# A nanobody at the surface of NudI

The starting design is a nanobody that sits across the β-strands of its target, the nucleoside triphosphatase NudI from Methanobrevibacter.

Target: MNDKWGLTVRGICEIDGEILLLKIRSKSKHDSHKWEIPGGKVKKGEFFDEALRREYLEETGLEIFIENLFDAIQRDYTACKSGEEVKSIQLIMKVNAKSKNVKISAEHEDYKWFSKEEINELYNQDLLSDASKIVFKK

Starting design: QLQLVESGGGLVQAGGSLRLSCTASGSTALMGWFRQGPGKEREFVASIIIPFGIIYYADSVKGRFTISRDNAKNTLYLQMNSLKSEDTAVYYCAALRFSTRPYSRFHWGKGTRVTVSS

Predicted starting complex, target first:
């Protein structure tokens, strides 16, 4: 088996009927300036919950409690530096936080807590990242 | 189109055991079990991430439930021991189809009912 596999975890955090999304800075050709569910790649030797808590803290400043696996997708990509095709499994977790007070990292240019209706509008306007578009597809 | 067929549900007394099966019609990258109890939201039970060999359990079932897979048959098993009344639910198999392009998302079985009587 010669396939290269990647593992990504993302957390849907819903507070008061609103879901946190982060706006991607100009990094990828396909997802630049689009909204995504917070998360990131699982590092070697890291468990999924460790990775998701780390990414959430780094990207949003929030401490989270992970409830469960909500969904999963596969989204393959071409690695920017190596040019390798990577098969990526993305685990979509449901998470909780005690605060809506977000401090974004340099990787993102904005954040917002969106109502579900607003997320549907983002979907219809093609303003969600490829992975988030799959997750929120009706 | 991936199809998932669950079996093995039924009525069992508390403390008893059941084994659920789920057969997928094609290759999968992830298989798992979810459940939905009366008046509750669907919740995760257990999964296996096939390329990595990683198994996850919900805290509520750790030590009582065991997930396993027969690779040759594309069949996922859930061995449920020491069953409690709160395990009463419809159990759904879910799988992520192994896809070459462009995306794959969870497919869901129709479910198999488990009732745990006291």
């Amino acid at each position: 088996m010669n396939d290269k596999w990647g593992l990504t975890v993302r957390g849907i955090c819903e507070i008061d009927g609103e879901i946190l999304l982060l706006k991607i800075r100009s990094k990828s050709k396909h997802d630049s300036h689009k909204w995504e569910i917070p998360g990131g790649k699982v590092k070697k030797g890291e468990f999924f919950d460790e990775a998701l808590r780390r990414e959430y803290l780094e990207e949003t400043g929030l401490e989270i409690f992970i409830e469960n696996l909500f969904d999963a997708i596969q989204r393959d990509y071409t690695a920017c530096k190596s040019g390798e095709e990577v098969k990526s499994i993305q685990l979509i977790m449901k998470v909780n936080a005690k605060s809506k007070n977000v401090k974004i990292s340099a990787e993102h240019e904005d954040y917002k807590w969106f109502s579900k209706e607003e997320i549907n509008e983002l979907y219809n306007q093609d303003l969600l990242s490829d992975a988030s578009k799959i997750v929120f597809k009706k | 189109q991936l199809q998932l067929v669950e079996s093995g549900g039924g009525l069992v007394q508390a403390g008893g055991s059941l084994r659920l099966s789920c057969t997928a019609s094609g290759s999968t990258a992830l298989m798992g079990w979810f459940r939905q109890g009366p008046g509750k939201e669907r919740e995760f039970v257990a999964s296996i991430i096939i390329p990595f060999g990683i198994i996850y359990y919900a805290d509520s079932v750790k030590g009582r439930f065991t997930i396993s897979r027969d690779n040759a048959k594309n069949t996922l098993y859930l061995q449920m021991n020491s069953l409690k009344s709160e395990d009463t639910a419809v159990y759904y198999c879910a799988a992520l189809r192994f896809s070459t392009r462009p995306y794959s998302r969870f497919h869901w079985g129709k479910g198999t009912r488990v009732t745990v009587s006291s």

Binder P51, F52 and F98 gather around target W5, while binder I54 and Y56 cover target F48. The binder's long loop, positions 96 to 106, follows the target strand containing A72 and Q74. Numbering is sequential along each chain, with no antibody scheme. All structures and binding outcomes here are computed, not measured.

## The long loop along the strand

Problem: Binder F106 rests on target L69, D71 and A72. Would F106L tighten or loosen the predicted grip?

Solution: Tighten it, and the change is kept. Leucine gives up target L69, retains the other contacts and adds a backbone hydrogen bond with target A72. The smaller side chain may let the backbones approach.

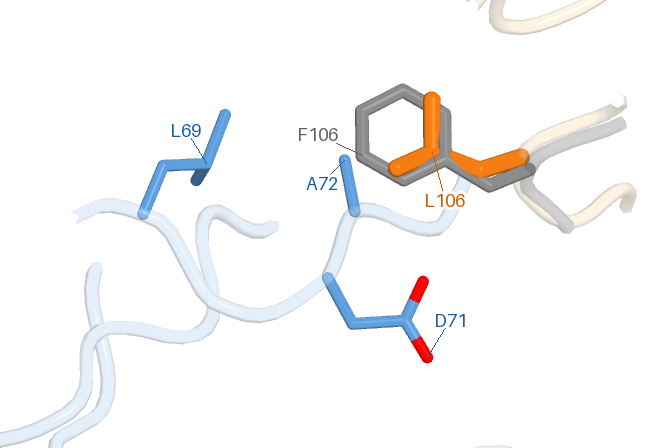
F106L beside target L69, D71 and A72, with the old side chain gray, the new one orange and target residues blue. Here and below, any dashes link polar atoms that lie close in one sampled model; the description keeps to bonds found in a majority of the models.

Problem: Binder S104 pairs its backbone with that of target Q74. What affinity change is expected from S104R?

Solution: A decrease. The pairing survives, but binder R105 loses contact with target I73 and V135, suggesting that the bulky newcomer disturbs its neighbour.

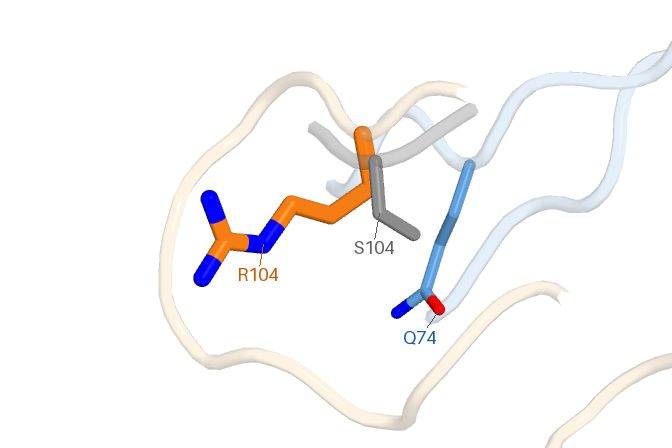
S104R beside target Q74.

Problem: Binder T100 grazes target D76 and K87, and S104 bonds to target Q74. Does T100I with S104P enhance predicted affinity over the best design so far?

Solution: No, it diminishes it. I100 finds no steady partner. P104 touches target Q74 without the backbone bond, plausibly because proline lacks an amide hydrogen, though either change could be responsible.

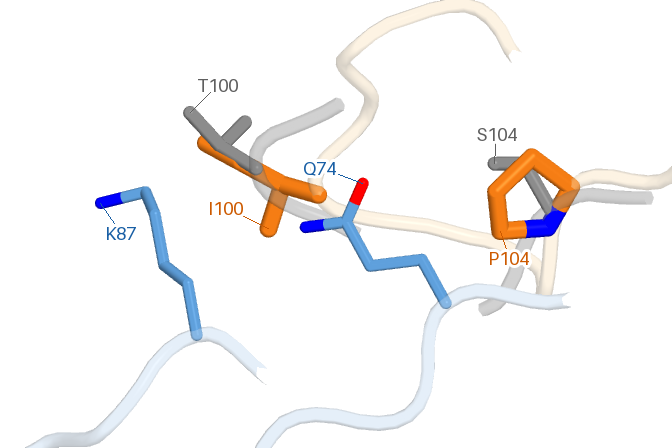
T100I and S104P with target Q74 and K87.

Problem: Binder Y103 leans on target I134. In which direction, if any, does Y103D move modelled binding?

Solution: Downward. Aspartate only brushes target Q74 and I134, and binder R105 loses packing too. A short, charged group is probably a poor cover for the hydrophobic isoleucine.

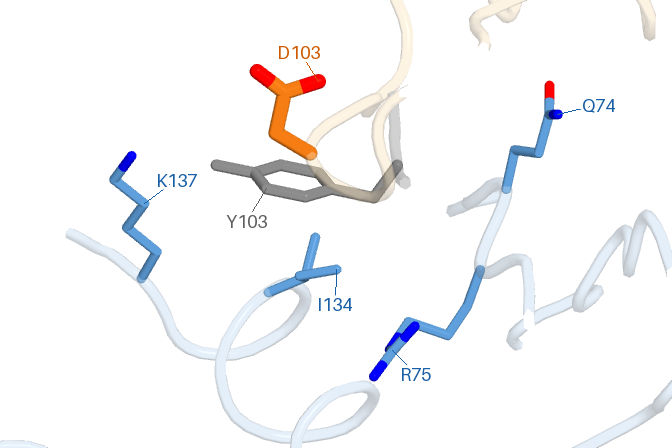
Y103D with target Q74, R75, I134 and K137.

## Around target W5 and F48

Problem: Binder P51 touches target M1, W5 and I89, while L106 meets target D71 and A72. Is P51Y with L106R tolerated without loss of predicted affinity?

Solution: No, much is lost. The variant cannot be placed reliably, so its contacts are unknown. Either larger side chain might crowd a close fit.

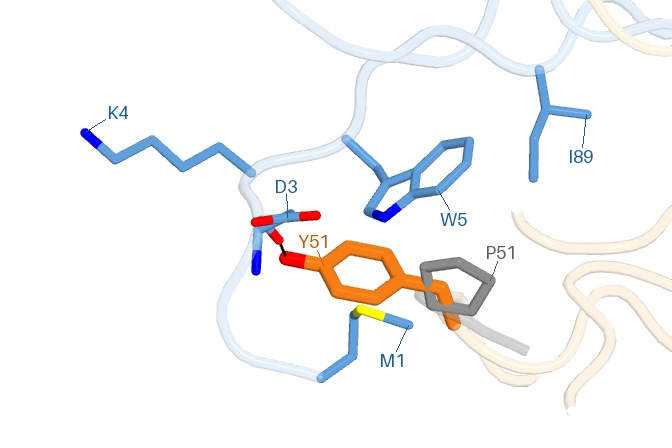
P51Y near target M1, W5 and I89.

Problem: Binder Y56 lies against target F48 and M93. Would Y56D tighten or loosen the modelled grip?

Solution: Loosen it greatly, leaving no dependable binding arrangement. Trading an aromatic ring for a charge likely spoils the match to this hydrophobic patch.

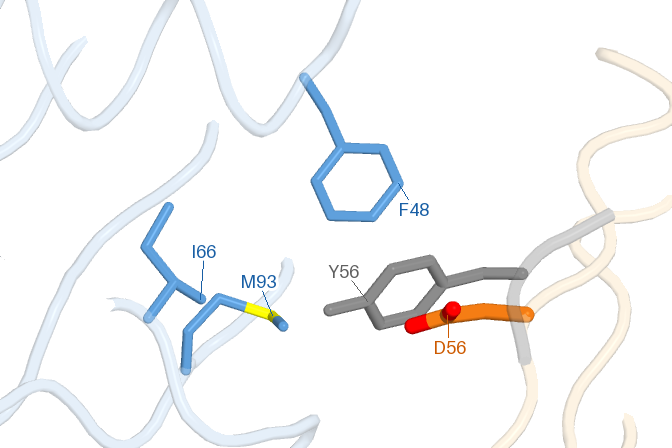
Y56D with target F48, I66 and M93.

Problem: Binder F52 covers target W5, G6 and L7. Binder R105 forms a salt bridge with target D71 and contacts target I73, I134 and V135. What affinity change is expected from F52I with R105I?

Solution: A large decrease. No trustworthy complex emerges. Losing the flat ring beside target W5 may matter, but the two changes are not separated.

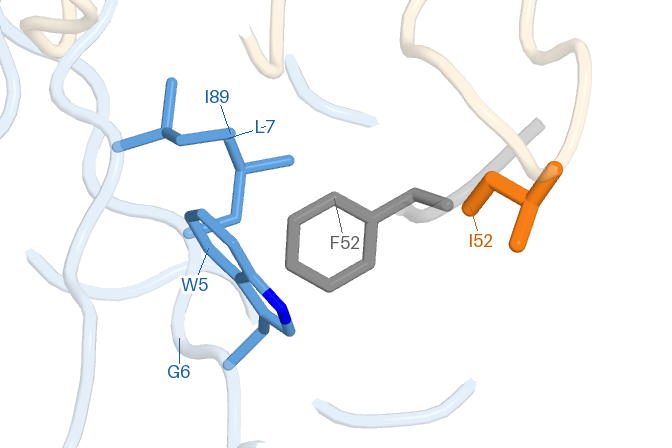
F52I laid onto the earlier design's pose, with target W5, G6, L7 and I89.

## Between target W5 and Q74

Problem: Binder A29 touches target W5 and I89, and P102 shares a backbone hydrogen bond with target D76. Does A29L with P102S enhance predicted affinity over the best design so far?

Solution: Yes, greatly, and both changes are kept. L29 also reaches target Q74, and S102 adds packing against target D76, although binder R105 loses its salt bridge. Fuller hydrophobic packing, a more pliable loop or both could explain the gain.

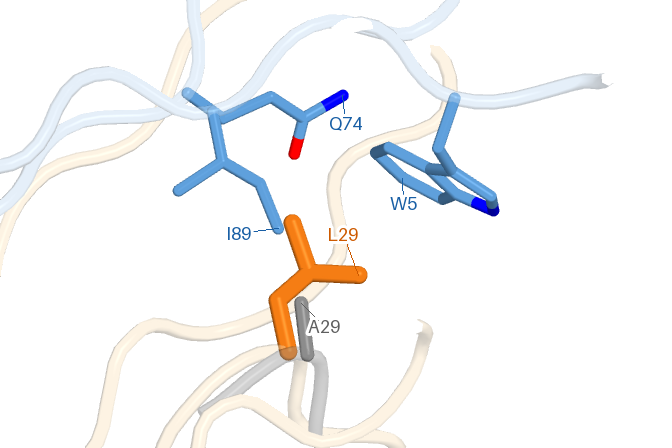
A29L with target W5, Q74 and I89.

Problem: Binder L29 contacts target W5, Q74 and I89, and the backbone of S99 bonds to target Q74. Which way, if any, does L29V with S99I move predicted binding?

Solution: Sharply downward. V29 no longer reaches target Q74. I99 adds contacts with target Q74 and K87, but binder S102 loses its hold on target D76. The branched isoleucine may distort the loop.

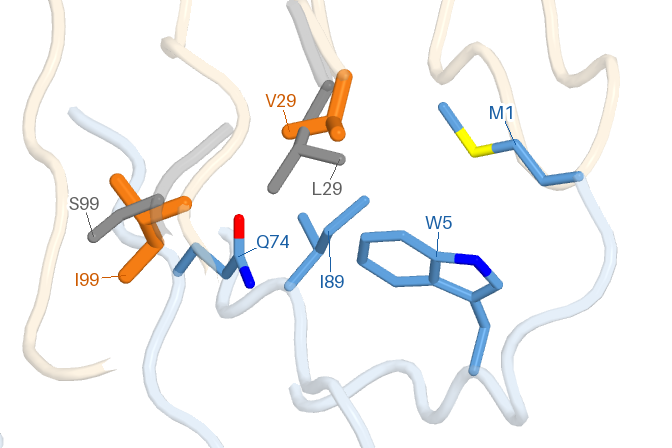
L29V and S99I with target M1, W5, Q74 and I89.

Problem: Binder R97 skims target Q74, whose backbone pairs with binder S104. Is R97S with S104L tolerated without loss of computed affinity?

Solution: No, the loss is large, and the binder's placement becomes uncertain. This fits a preference for serine at 104, although R97S may contribute.

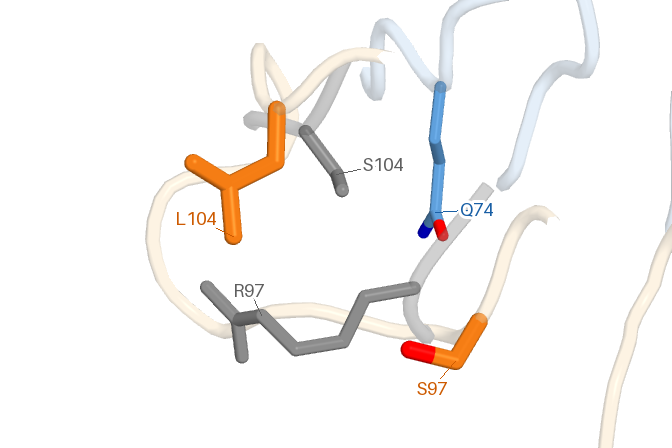
R97S and S104L beside target Q74.

Problem: Binder L29 sits against target W5, Q74 and I89. Would L29V alone tighten or loosen the predicted grip?

Solution: Neither, likely, so leucine stays. Valine retains target W5 and I89, making the contact with target Q74 seem dispensable. This points to S99I as the main cause of the earlier pair's loss.

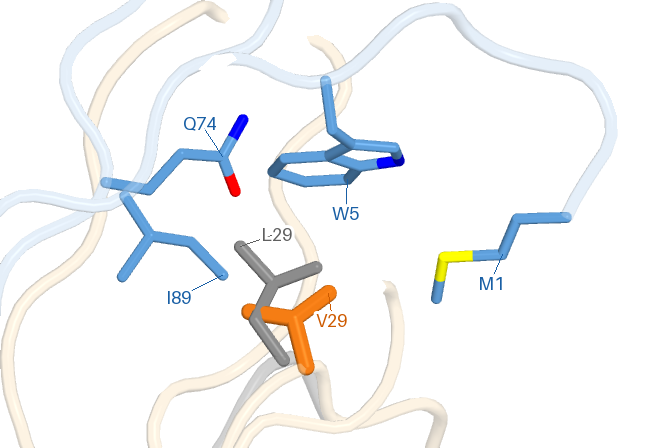
L29V with target M1, W5, Q74 and I89.

## The loop's reach from target A72 to K87

Problem: Binder F98 rests on target W5 and K87, and S102 touches and bonds to target D76. What affinity change is expected from F98Y with S102G?

Solution: An increase, and both changes carry forward. Tyrosine keeps the packing and adds a hydrogen bond to target K87, while glycine keeps the backbone bond to target D76. The new bond or the added flexibility may help.

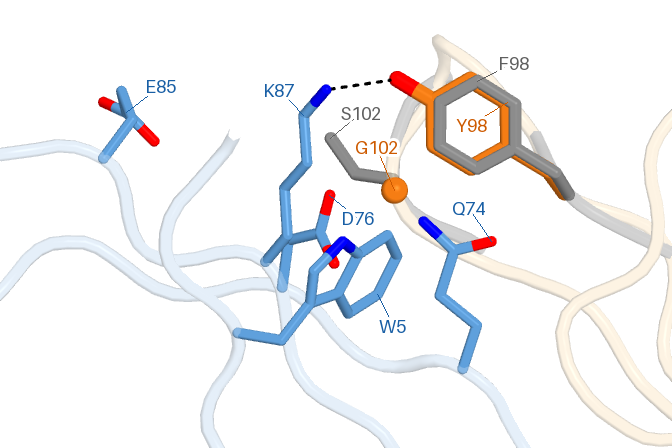
F98Y and S102G near target W5, D76 and K87.

Problem: Binder I49 meets target L91, and L96 meets target A72 and I73. Does I49F with L96Y enhance modelled affinity over the best design so far?

Solution: No, it is greatly diminished. There is no reliable structure to interpret, but one or both rings may be too large for these sites.

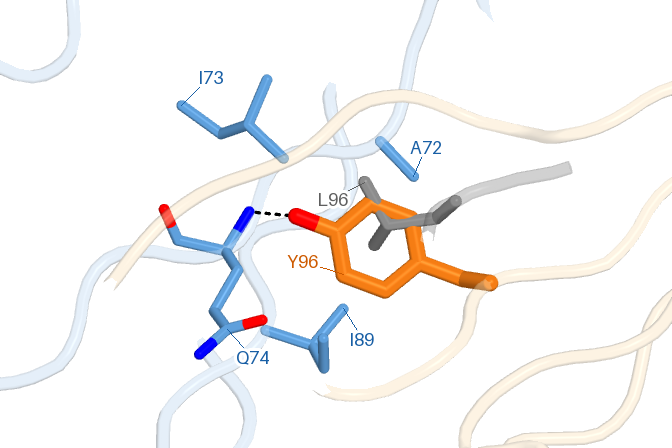
L96Y with target A72, I73, Q74 and I89.

Problem: Binder Y98 contacts target W5 and K87, while R105 now lies near the like charge of target K137. Which way, if any, does Y98H with R105D move predicted binding?

Solution: Neither way appreciably, and the pair is not kept. H98 retains only target W5, and D105 makes just glancing contacts. Relief of charge repulsion may offset the lost hydrogen bond.

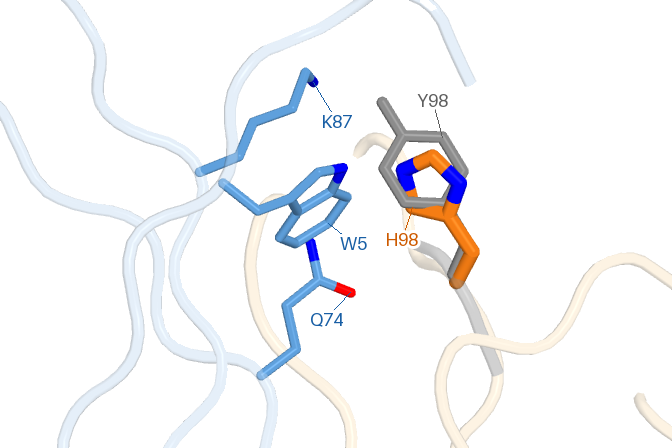
Y98H with target W5, Q74 and K87.

Problem: Binder L29 touches target M1, W5, Q74 and I89, and S99 bonds to target Q74. Is L29Y with S99F tolerated without loss of predicted affinity?

Solution: No, it falls steeply. Most contacts persist and binder R105 regains its salt bridge, so the contacts do not explain the result. Strain from either bulky ring is possible.

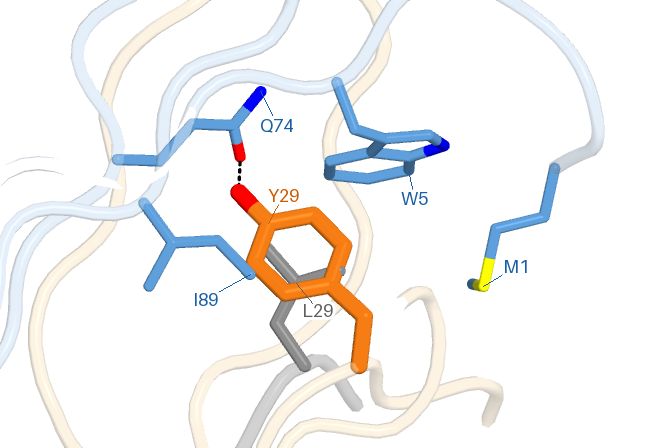
L29Y with target M1, W5, Q74 and I89.

Problem: Binder Y98 lies on target W5 and K87, with R105 near target K137. Would Y98D with R105W tighten or loosen the computed grip?

Solution: Probably neither, so the best design so far stands. D98 leaves target W5 but forms a salt bridge with target K87, and W105 settles against target I134. Gains and losses may cancel.

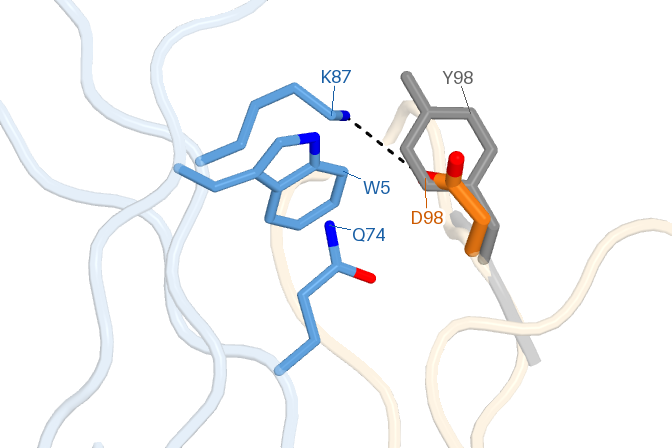
Y98D with target W5, Q74 and K87.

## The whole interface

The best design overall carries A29L, F98Y, P102G and F106L. It is predicted to bind far better than the start, with a confidently modelled interface.

Final design: QLQLVESGGGLVQAGGSLRLSCTASGSTLLMGWFRQGPGKEREFVASIIIPFGIIYYADSVKGRFTISRDNAKNTLYLQMNSLKSEDTAVYYCAALRYSTRGYSRLHWGKGTRVTVSS

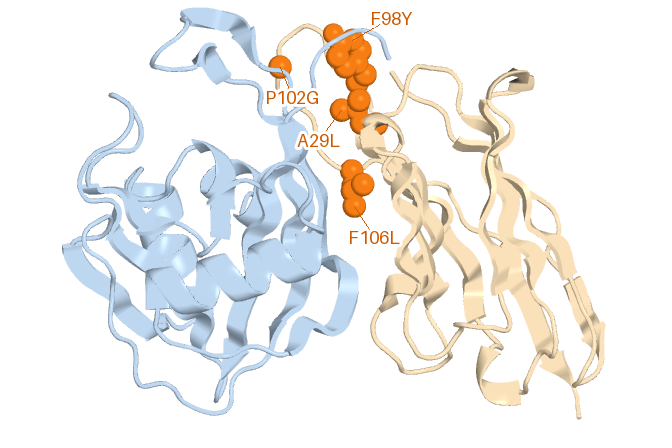
The final complex, with the target pale blue, the binder pale orange and side chains that differ from the start as orange spheres.

The predictions favor hydrophobic cover over target F48 and W5: binder Y56 most clearly, leucine or valine at 29, and probably P51 and F52. They also favor a loop that pairs its backbone with target Q74 and D76, with serine at 99 and 104, glycine or serine at 102, tyrosine at 103 and leucine at 106. Binder positions 98 and 105 accept varied chemistry, at least when changed together.

They argue against aspartate at binder 56 or 103 and arginine at 104. Less certainly, because the changes come in pairs, they suggest avoiding proline or leucine at 104, bulk at 99, and aromatic rings at 29, 49, 51 and 96.